Tuning an antibody Fv against ribonuclease P protein component 1

The starting design is an antibody Fv that sits across the strands and neighbouring loops of ribonuclease P protein component 1, from a Candidatus Woesearchaeota archaeon. All structures and binding effects here are model predictions, not experimental findings.

Target: MITDELIGTRVRVLNKSLEGKVVDETKFTFTIKTKEGTKKVLKAGNMFEFDIGGRKLAAKGEELVARPEERIKLTGNR

Starting design: VH: EVKLLESGPGLVAPSESLSITCTISGFSLTDYDVSWIRQPPGKGLEWLGVIRSNGNTEFNSLFKSRLSITRDNSKSQVFLEMDSLQTDDTAMYYCAKDNRAIAMEYWGQGTSVTVSS VL: EIVMTQSPKFMSTSIGDRVNITCKATQNINDYVTWYQQKPGQSPQALIFLVTYRYTGVPARFTGSGSGTDFTLTINNVKSEDLADYFCLQFRQTPYTFGSGTKLEIK

Structure prediction before any mutation:
């Protein structure tokens, strides 16, 4: 599971050929600013790839279903 | 819109080298990988290798000694080179937009390569 | 290298039928399976990735199932345009490997 802060990161929704910048996150959604406007995308059913620290990190949207503060708390968990 | 187009020599003499160019549009080579696959006539698919978005390459061990994959990001081109061709290298050669998470979604139309005297 | 054993090699079916095509991996590949369709004279077209996710534009009558080593592509309500070869792919690790294919004929 990705435990990084995702707001402000570049994101690609791989299965929809959609990309932009994450501007908001809820338990079930990302809000993404694209060239064509702002779009809210469900986490479940989609495959996401984020640019974090010069690396590309991919995850199934189902694995990201958590409130952002809950997801980030897992950073120390090994 | 995503497009990939392979361009190759068509006919190659045995023991000679093959060069194929994959020209892409609709995505950046720094965002996605590009894989090469071939299909001998009437047969299944063989994965040859990949150039990753970071520029690293991985090859199928069956072909590793004969293959080179390079790219020119500014021209949106990926290059496959294969040495010492034999008649059983006759196949349709494809490039494909690839990603570790969703595999090879978009494929080119392929280019036919025949190895014959 | 991971071998994908695909069956059947050949299947003849009627319009409206349900078809199942299976792939078995020689080791656990988790969910890293993709299914492809190749119509005569065409390059492969991607259908389903990660067992159950349809690529954009793929009709809902194509579904996938399985986990670990055993995977199934199901075509519900077969249509005449489904005449094609079908291949699975494992992409858990390189070298990526394809199943040997299933030729689906209608009638």
């Amino acid at each position: 599971m990705i435990t990084d802060e995702l707001i402000g990161t570049r994101v690609r929704v791989l299965n929809k050929s959609l990309e932009g910048k994450v501007v908001d996150e809820t338990k079930f959604t990302f809000t993404i600013k694209t060239k064509e406007g702002t779009k809210k995308v469900l986490k479940a059913g989609n495959m996401f790839e984020f640019d974090i620290g010069g690396r590309k990190l991919a995850a199934k949207g189902e694995e990201l279903v958590a409130r952002p503060e809950e997801r980030i708390k897992l950073t120390g968990n090994r | 819109e995503v497009k990939l187009l392979e361009s190759g020599p068509g006919l190659v003499a045995p023991s000679e080298s093959l060069s194929i160019t994959c020209t892409i549009s609709g995505f950046s080579l720094t965002d996605y990988d590009v894989s090469w696959i071939r299909q001998p006539p009437g047969k299944g698919l063989e994965w040859l290798g990949v150039i990753r978005s970071n520029g690293n390459t991985e090859f199928n061990s069956l072909f590793k000694s004969r293959l080179s994959i390079t790219r020119d990001n500014s021209k949106s081109q990926v290059f496959l080179e294969m040495d010492s061709l034999q008649t059983d290298d006759t196949a349709m050669y494809y490039c494909a937009k690839d990603n570790r998470a969703i595999a090879m979604e978009y494929w080119g139309q392929g280019t036919s390569v025949t190895v014959s005297s | 290298e991971i071998v994908m054993t695909q069956s059947p090699k050949f299947m003849s079916t009627s319009i409206g039928d349900r078809v199942n095509i299976t792939c078995k991996a020689t080791q656990n590949i988790n969910d890293y399976v993709t299914w492809y369709q190749q119509k005569p004279g065409q390059s492969p077209q991607a259908l389903i990735f990660l067992v159950t996710y349809r690529y954009t534009g793929v009709p809902a009558r194509f579904t996938g199932s399985g986990s670990g080593t055993d995977f199934t592509l199901t075509i519900n309500n077969v249509k005449s345009e489904d005449l094609a070869d079908y291949f699975c792919l494992q992409f858990r690790q390189t070298p990526y490997t394809f199943g040997s294919g299933t030729k689906l004929e209608i009638k």

Numbering is sequential along each chain. Heavy-chain CDR-H3 and light-chain Phe49 cover a hydrophobic patch formed by target Leu14 and Met47. Around it, heavy-chain Asp31 pairs with target Arg10 and Arg12, light-chain Asp31 pairs with target Lys60, and light-chain Tyr53 hydrogen bonds to target Glu62. Each round builds on the running best and is compared with it.

Round 1 swaps heavy-chain alanine 101 to lysine and isoleucine 102 to tyrosine, and predicted affinity falls. Both CDR-H3 originals rest on target Met47, with Ile102 also reaching Leu14. The variant cannot be placed reliably, but added charge and bulk may suit this greasy patch poorly.

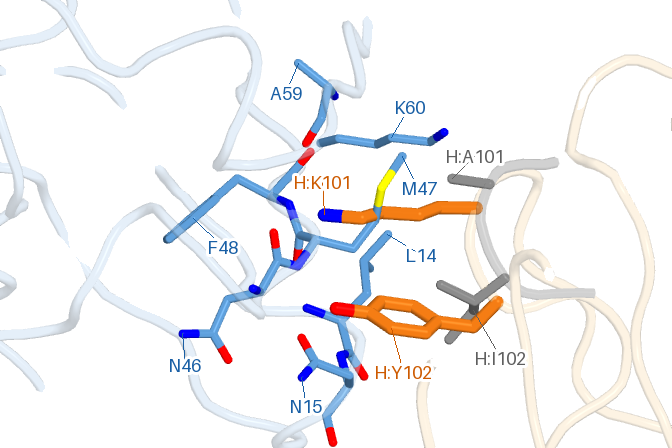
Heavy-chain alanine 101 to lysine and isoleucine 102 to tyrosine, overlaid on the earlier pose near target Leu14 and Met47, with old side chains gray, new ones orange and target residues blue. Here and below, any dashes link polar atoms that lie close in one sampled model; the description keeps to bonds found in a majority of the models.

Round 2 changes light-chain aspartate 31 to glutamate and tyrosine 53 to histidine. The predicted effect is negative. Asp31, in CDR-L1, pairs with target Lys60, while Tyr53, in CDR-L2, contacts target Gly45 and Glu62. The new binding geometry is uncertain, though histidine may be too short for the hydrogen bond to Glu62.

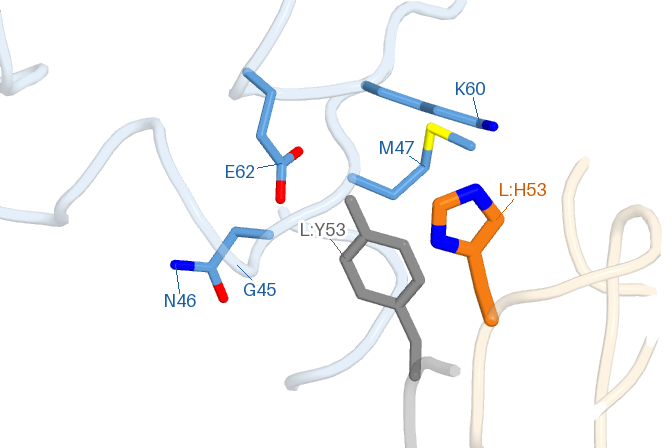
Light-chain tyrosine 53 to histidine, with target Gly45, Lys60 and Glu62.

In round 3, light-chain aspartate 31 to valine with phenylalanine 49 to leucine is expected to reduce affinity. Valine cannot form the salt bridge to target Lys60, and leucine offers less surface than the framework ring lying against target Asn15 and Met47. With no dependable model of the complex, either could be responsible.

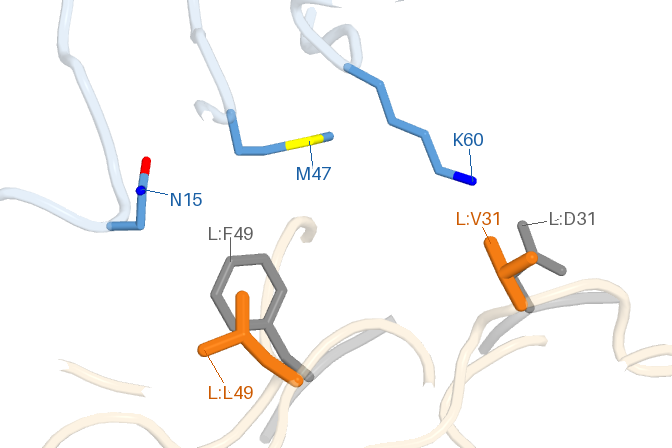
Light-chain aspartate 31 to valine and phenylalanine 49 to leucine, overlaid on the earlier pose beside target Asn15, Met47 and Lys60.

Round 4 takes heavy-chain asparagine 99 to serine and tyrosine 106 to leucine, and predicted affinity decreases. In CDR-H3, Asn99 lies against target Leu14 and hydrogen bonds to Glu49, while Tyr106 only grazes target Ser17. The new contacts are unresolved, but serine may fill too little space.

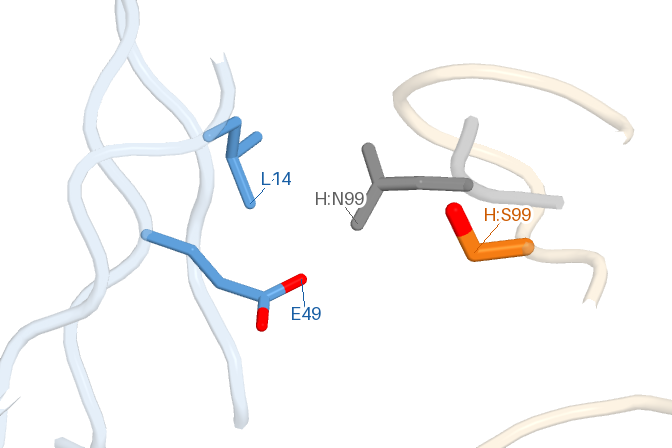
Heavy-chain asparagine 99 to serine, with target Leu14 and Glu49.

For round 5, heavy-chain aspartate 31 to glutamate and tyrosine 32 to tryptophan, the predicted effect is negative. Both CDR-H1 originals lean on target Arg12, and Tyr32 also meets Leu14. The swaps preserve chemistry but add size, so crowding is plausible, although no trustworthy pose confirms it.

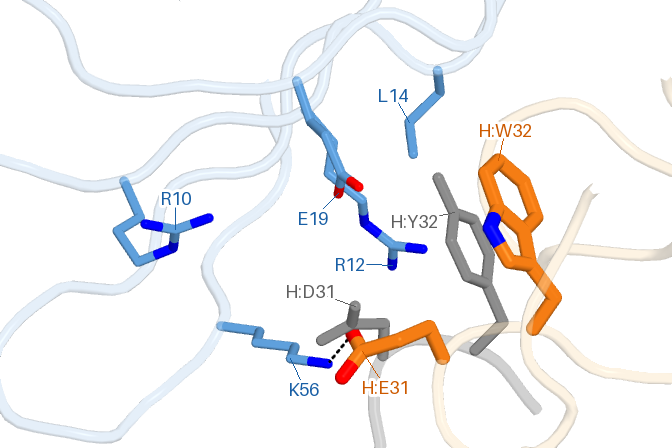
Heavy-chain aspartate 31 to glutamate and tyrosine 32 to tryptophan, with target Arg10, Arg12 and Leu14.

Round 6 combines heavy-chain lysine 97 to arginine with light-chain phenylalanine 49 to proline. Predicted affinity falls. Lys97, at the base of CDR-H3, merely brushes target Ser17. Proline removes the ring covering target Asn15 and Met47 and could distort the backbone, though the variant's placement is unclear.

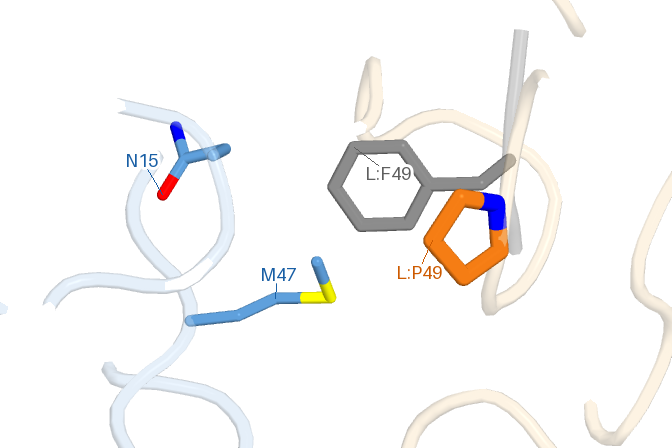
Light-chain phenylalanine 49 to proline, with target Asn15 and Met47.

With heavy-chain arginine 100 to leucine and glutamate 105 to aspartate in round 7, predicted affinity rises. In CDR-H3, Arg100 has no consistent partner, whereas Leu100 just reaches target Arg78. Asp105 skims target Leu14, as glutamate does, and also Ser17. Light-chain Thr56 gains a backbone-to-backbone hydrogen bond with target Asn15. Removing a positive charge near a basic surface may help, but these light contacts explain little. Both swaps enter the running best.

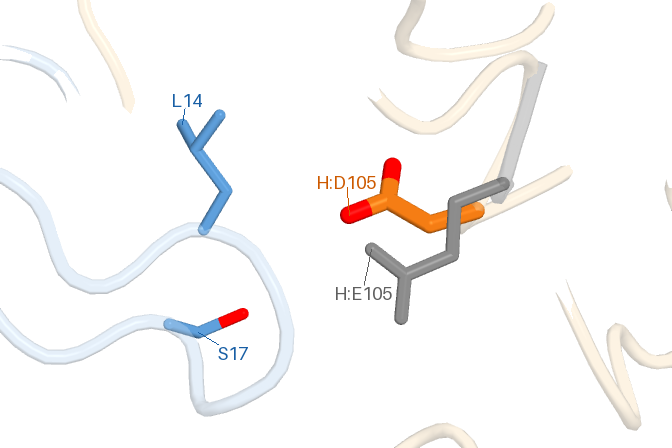
Heavy-chain glutamate 105 to aspartate, with target Leu14 and Ser17.

Round 8 tries heavy-chain leucine 100 to threonine and light-chain tyrosine 55 to histidine, and predicted affinity decreases sharply. Leu100 only grazes target Arg78, as CDR-L2 Tyr55 does target Asn15. Such marginal contacts do not explain the drop, and the variant has no convincing pose.

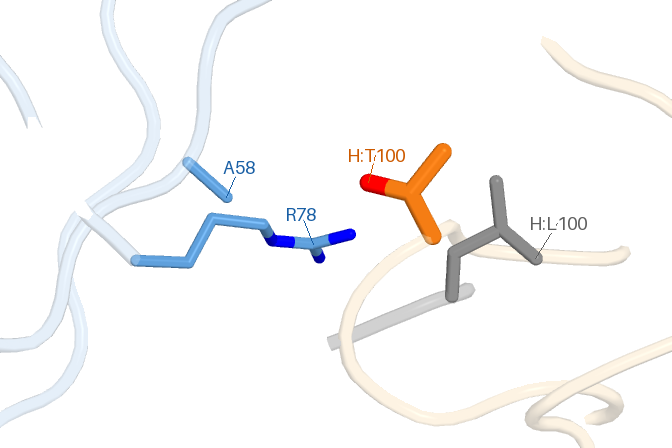
Heavy-chain leucine 100 to threonine, with target Ala58 and Arg78.

Heavy-chain lysine 97 to leucine and alanine 101 to methionine, in round 9, are expected to reduce affinity greatly. Lys97 is peripheral, near target Ser17, while Ala101 sits against target Met47. The complex is poorly defined, but both lysine and methionine at 101 now accompany losses, suggesting limited room.

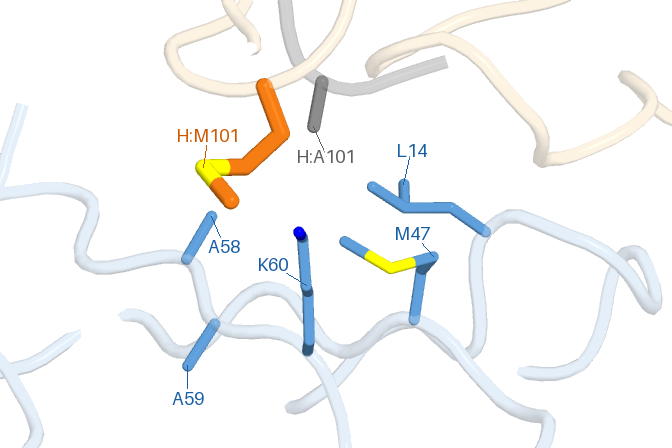
Heavy-chain alanine 101 to methionine, with target Leu14, Met47 and Lys60.

Round 10 swaps heavy-chain aspartate 31 to asparagine, and predicted affinity is essentially unchanged. In the running best, Asp31 lies near the like-charged target Glu19 and Asp51. Asparagine avoids that repulsion and rests on target Arg12, but heavy-chain Tyr106 loses a hydrogen bond to target Ser17, and light-chain Thr56 loses its backbone-to-backbone bond with target Asn15. These changes may cancel. Aspartate stays.

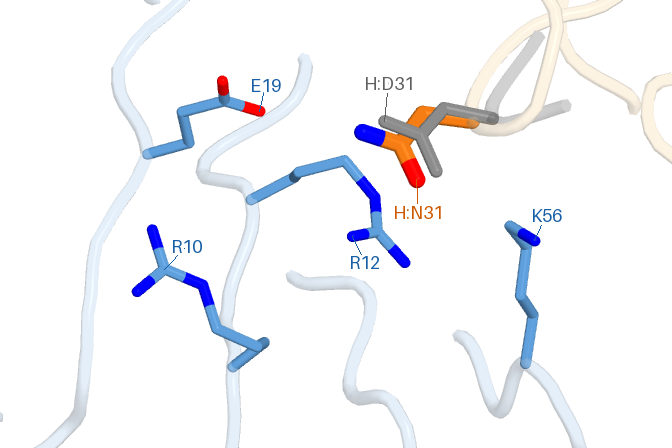
Heavy-chain aspartate 31 to asparagine, with target Arg12 and Glu19.

Round 11 pairs heavy-chain tyrosine 106 to phenylalanine with light-chain tyrosine 32 to tryptophan, and predicted affinity falls. Phenylalanine lacks the hydroxyl that bonds to target Ser17, and tryptophan enlarges a CDR-L1 ring already against target Arg78. Either could matter, since the new arrangement is uncertain.

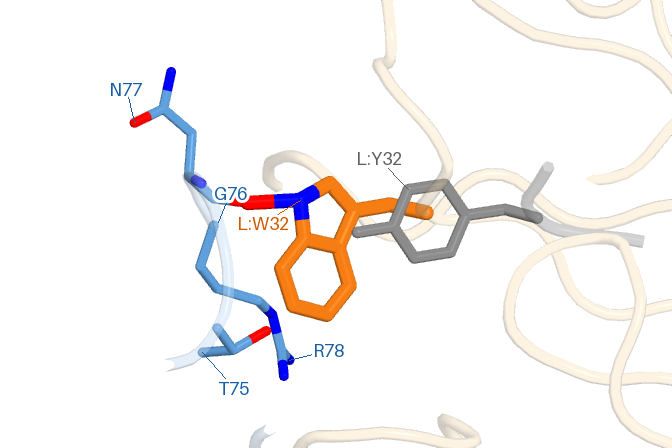
Light-chain tyrosine 32 to tryptophan, with target Asn77 and Arg78.

In round 12, light-chain leucine 50 to arginine is expected to enhance affinity. This CDR-L2 leucine scarcely reaches target Met47 and Lys60, whereas arginine lies against Met47, apparently outweighing its like charge near Lys60. Heavy-chain contacts shift too. Asp31 leaves target Glu19 and pairs with Lys56, Tyr32 trades target Arg12 for packing and a hydrogen bond with Glu49, and Thr30 loses its backbone bond to target Lys56. Arg50 joins the running best.

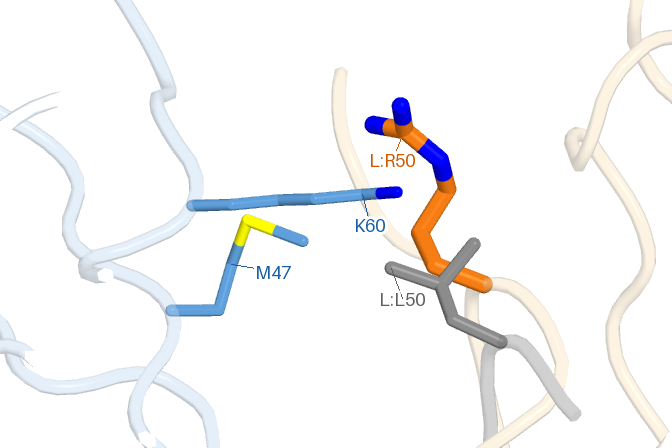
Light-chain leucine 50 to arginine, with target Met47 and Lys60.

Round 13 makes heavy-chain asparagine 99 to serine and light-chain phenylalanine 91 to aspartate. The predicted effect is strongly negative. Asn99 hydrogen bonds to target Glu49, and the backbone of CDR-L3 Phe91 to target Arg78. No reliable pose emerges, though replacing that ring with a charge might unsettle the loop.

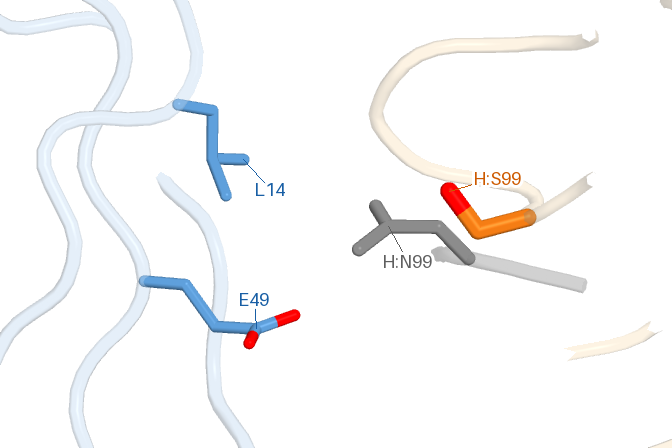
Heavy-chain asparagine 99 to serine, with target Leu14 and Glu49.

Round 14 changes heavy-chain asparagine 99 to isoleucine and aspartate 105 back to glutamate, and predicted affinity increases. Ile99 gives up the hydrogen bond to target Glu49 but covers Leu14 and bonds to Arg78 through its backbone. Asp105 has no lasting partner, whereas the longer glutamate forms a salt bridge with target Arg12. Heavy-chain Asp98 and Leu100 also engage target Arg78. On the cost side, heavy-chain Lys97 nears target Arg12, Asp31 loses target Lys56, and Ile102 leaves target Leu14. Both swaps are kept, and neither can be credited alone.

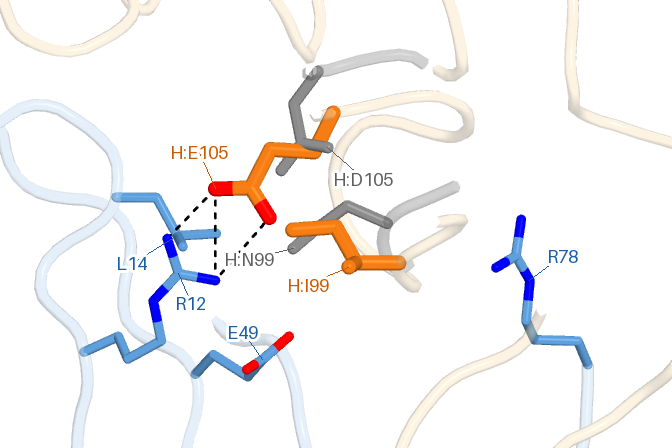
Heavy-chain asparagine 99 to isoleucine and aspartate 105 to glutamate, with target Arg12, Leu14, Glu49 and Arg78.

With heavy-chain leucine 100 to tyrosine and light-chain phenylalanine 49 to glutamate in round 15, predicted affinity falls steeply. Leu100 now nestles against target Lys56, Leu57 and Arg78, and Phe49 covers target Leu14, Asn15 and Met47. The variant's position is unresolved, but tyrosine may not fit, and glutamate would put a charge on the hydrophobic patch.

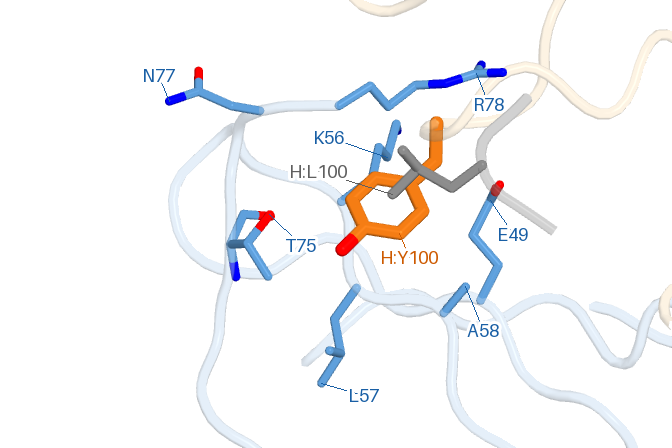
Heavy-chain leucine 100 to tyrosine, overlaid on the earlier pose near target Lys56, Leu57 and Arg78.

Round 16 swaps heavy-chain arginine 52 to lysine, and predicted affinity holds about level. The CDR-H2 arginine sits near the like-charged target Arg78, while lysine finds no regular partner. Easing that repulsion apparently gains little, so arginine stays.

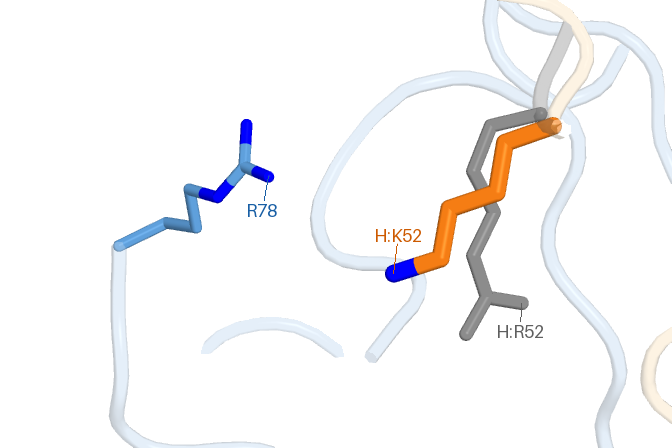
Heavy-chain arginine 52 to lysine, with target Arg78.

The overall best comes from round 14 and differs from the start by heavy-chain Ile99 and Leu100 and light-chain Arg50. Its predicted affinity is far higher, though the modelled interface is only moderately certain.

Final design: VH: EVKLLESGPGLVAPSESLSITCTISGFSLTDYDVSWIRQPPGKGLEWLGVIRSNGNTEFNSLFKSRLSITRDNSKSQVFLEMDSLQTDDTAMYYCAKDILAIAMEYWGQGTSVTVSS VL: EIVMTQSPKFMSTSIGDRVNITCKATQNINDYVTWYQQKPGQSPQALIFRVTYRYTGVPARFTGSGSGTDFTLTINNVKSEDLADYFCLQFRQTPYTFGSGTKLEIK

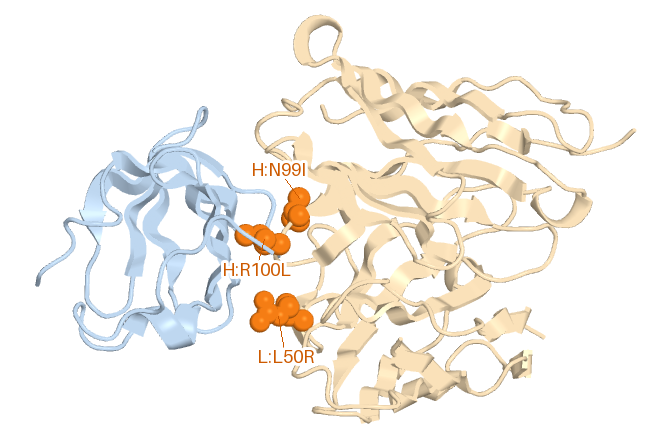
The final complex, with the target pale blue, the binder pale orange and side chains that differ from the start as orange spheres.

The predictions favor hydrophobic cover over target Leu14 and Met47, supplied by heavy-chain Ile99, a small Ala101 and aromatic light-chain Phe49, with the long light-chain Arg50 alongside. Heavy-chain Leu100 suits the surface at target Lys56, Leu57 and Arg78.

Around that core, they favor acids facing the target's basic residues: heavy-chain Glu105 for Arg12, heavy-chain Asp33 and Asp98 for Arg78, and light-chain Asp31 for Lys60. Tyrosines supply hydrogen bonds, heavy-chain Tyr32 to target Glu49, light-chain Tyr53 to target Glu62 and light-chain Tyr96 to target Arg78, while light-chain Thr56 holds the target's Ser17 loop.

They disfavor long side chains at heavy-chain 101, serine at heavy-chain 99, replacing heavy-chain Leu100 with threonine or tyrosine, and losing the ring at light-chain 49. Those warnings are tentative, because each comes from paired swaps without a dependable pose.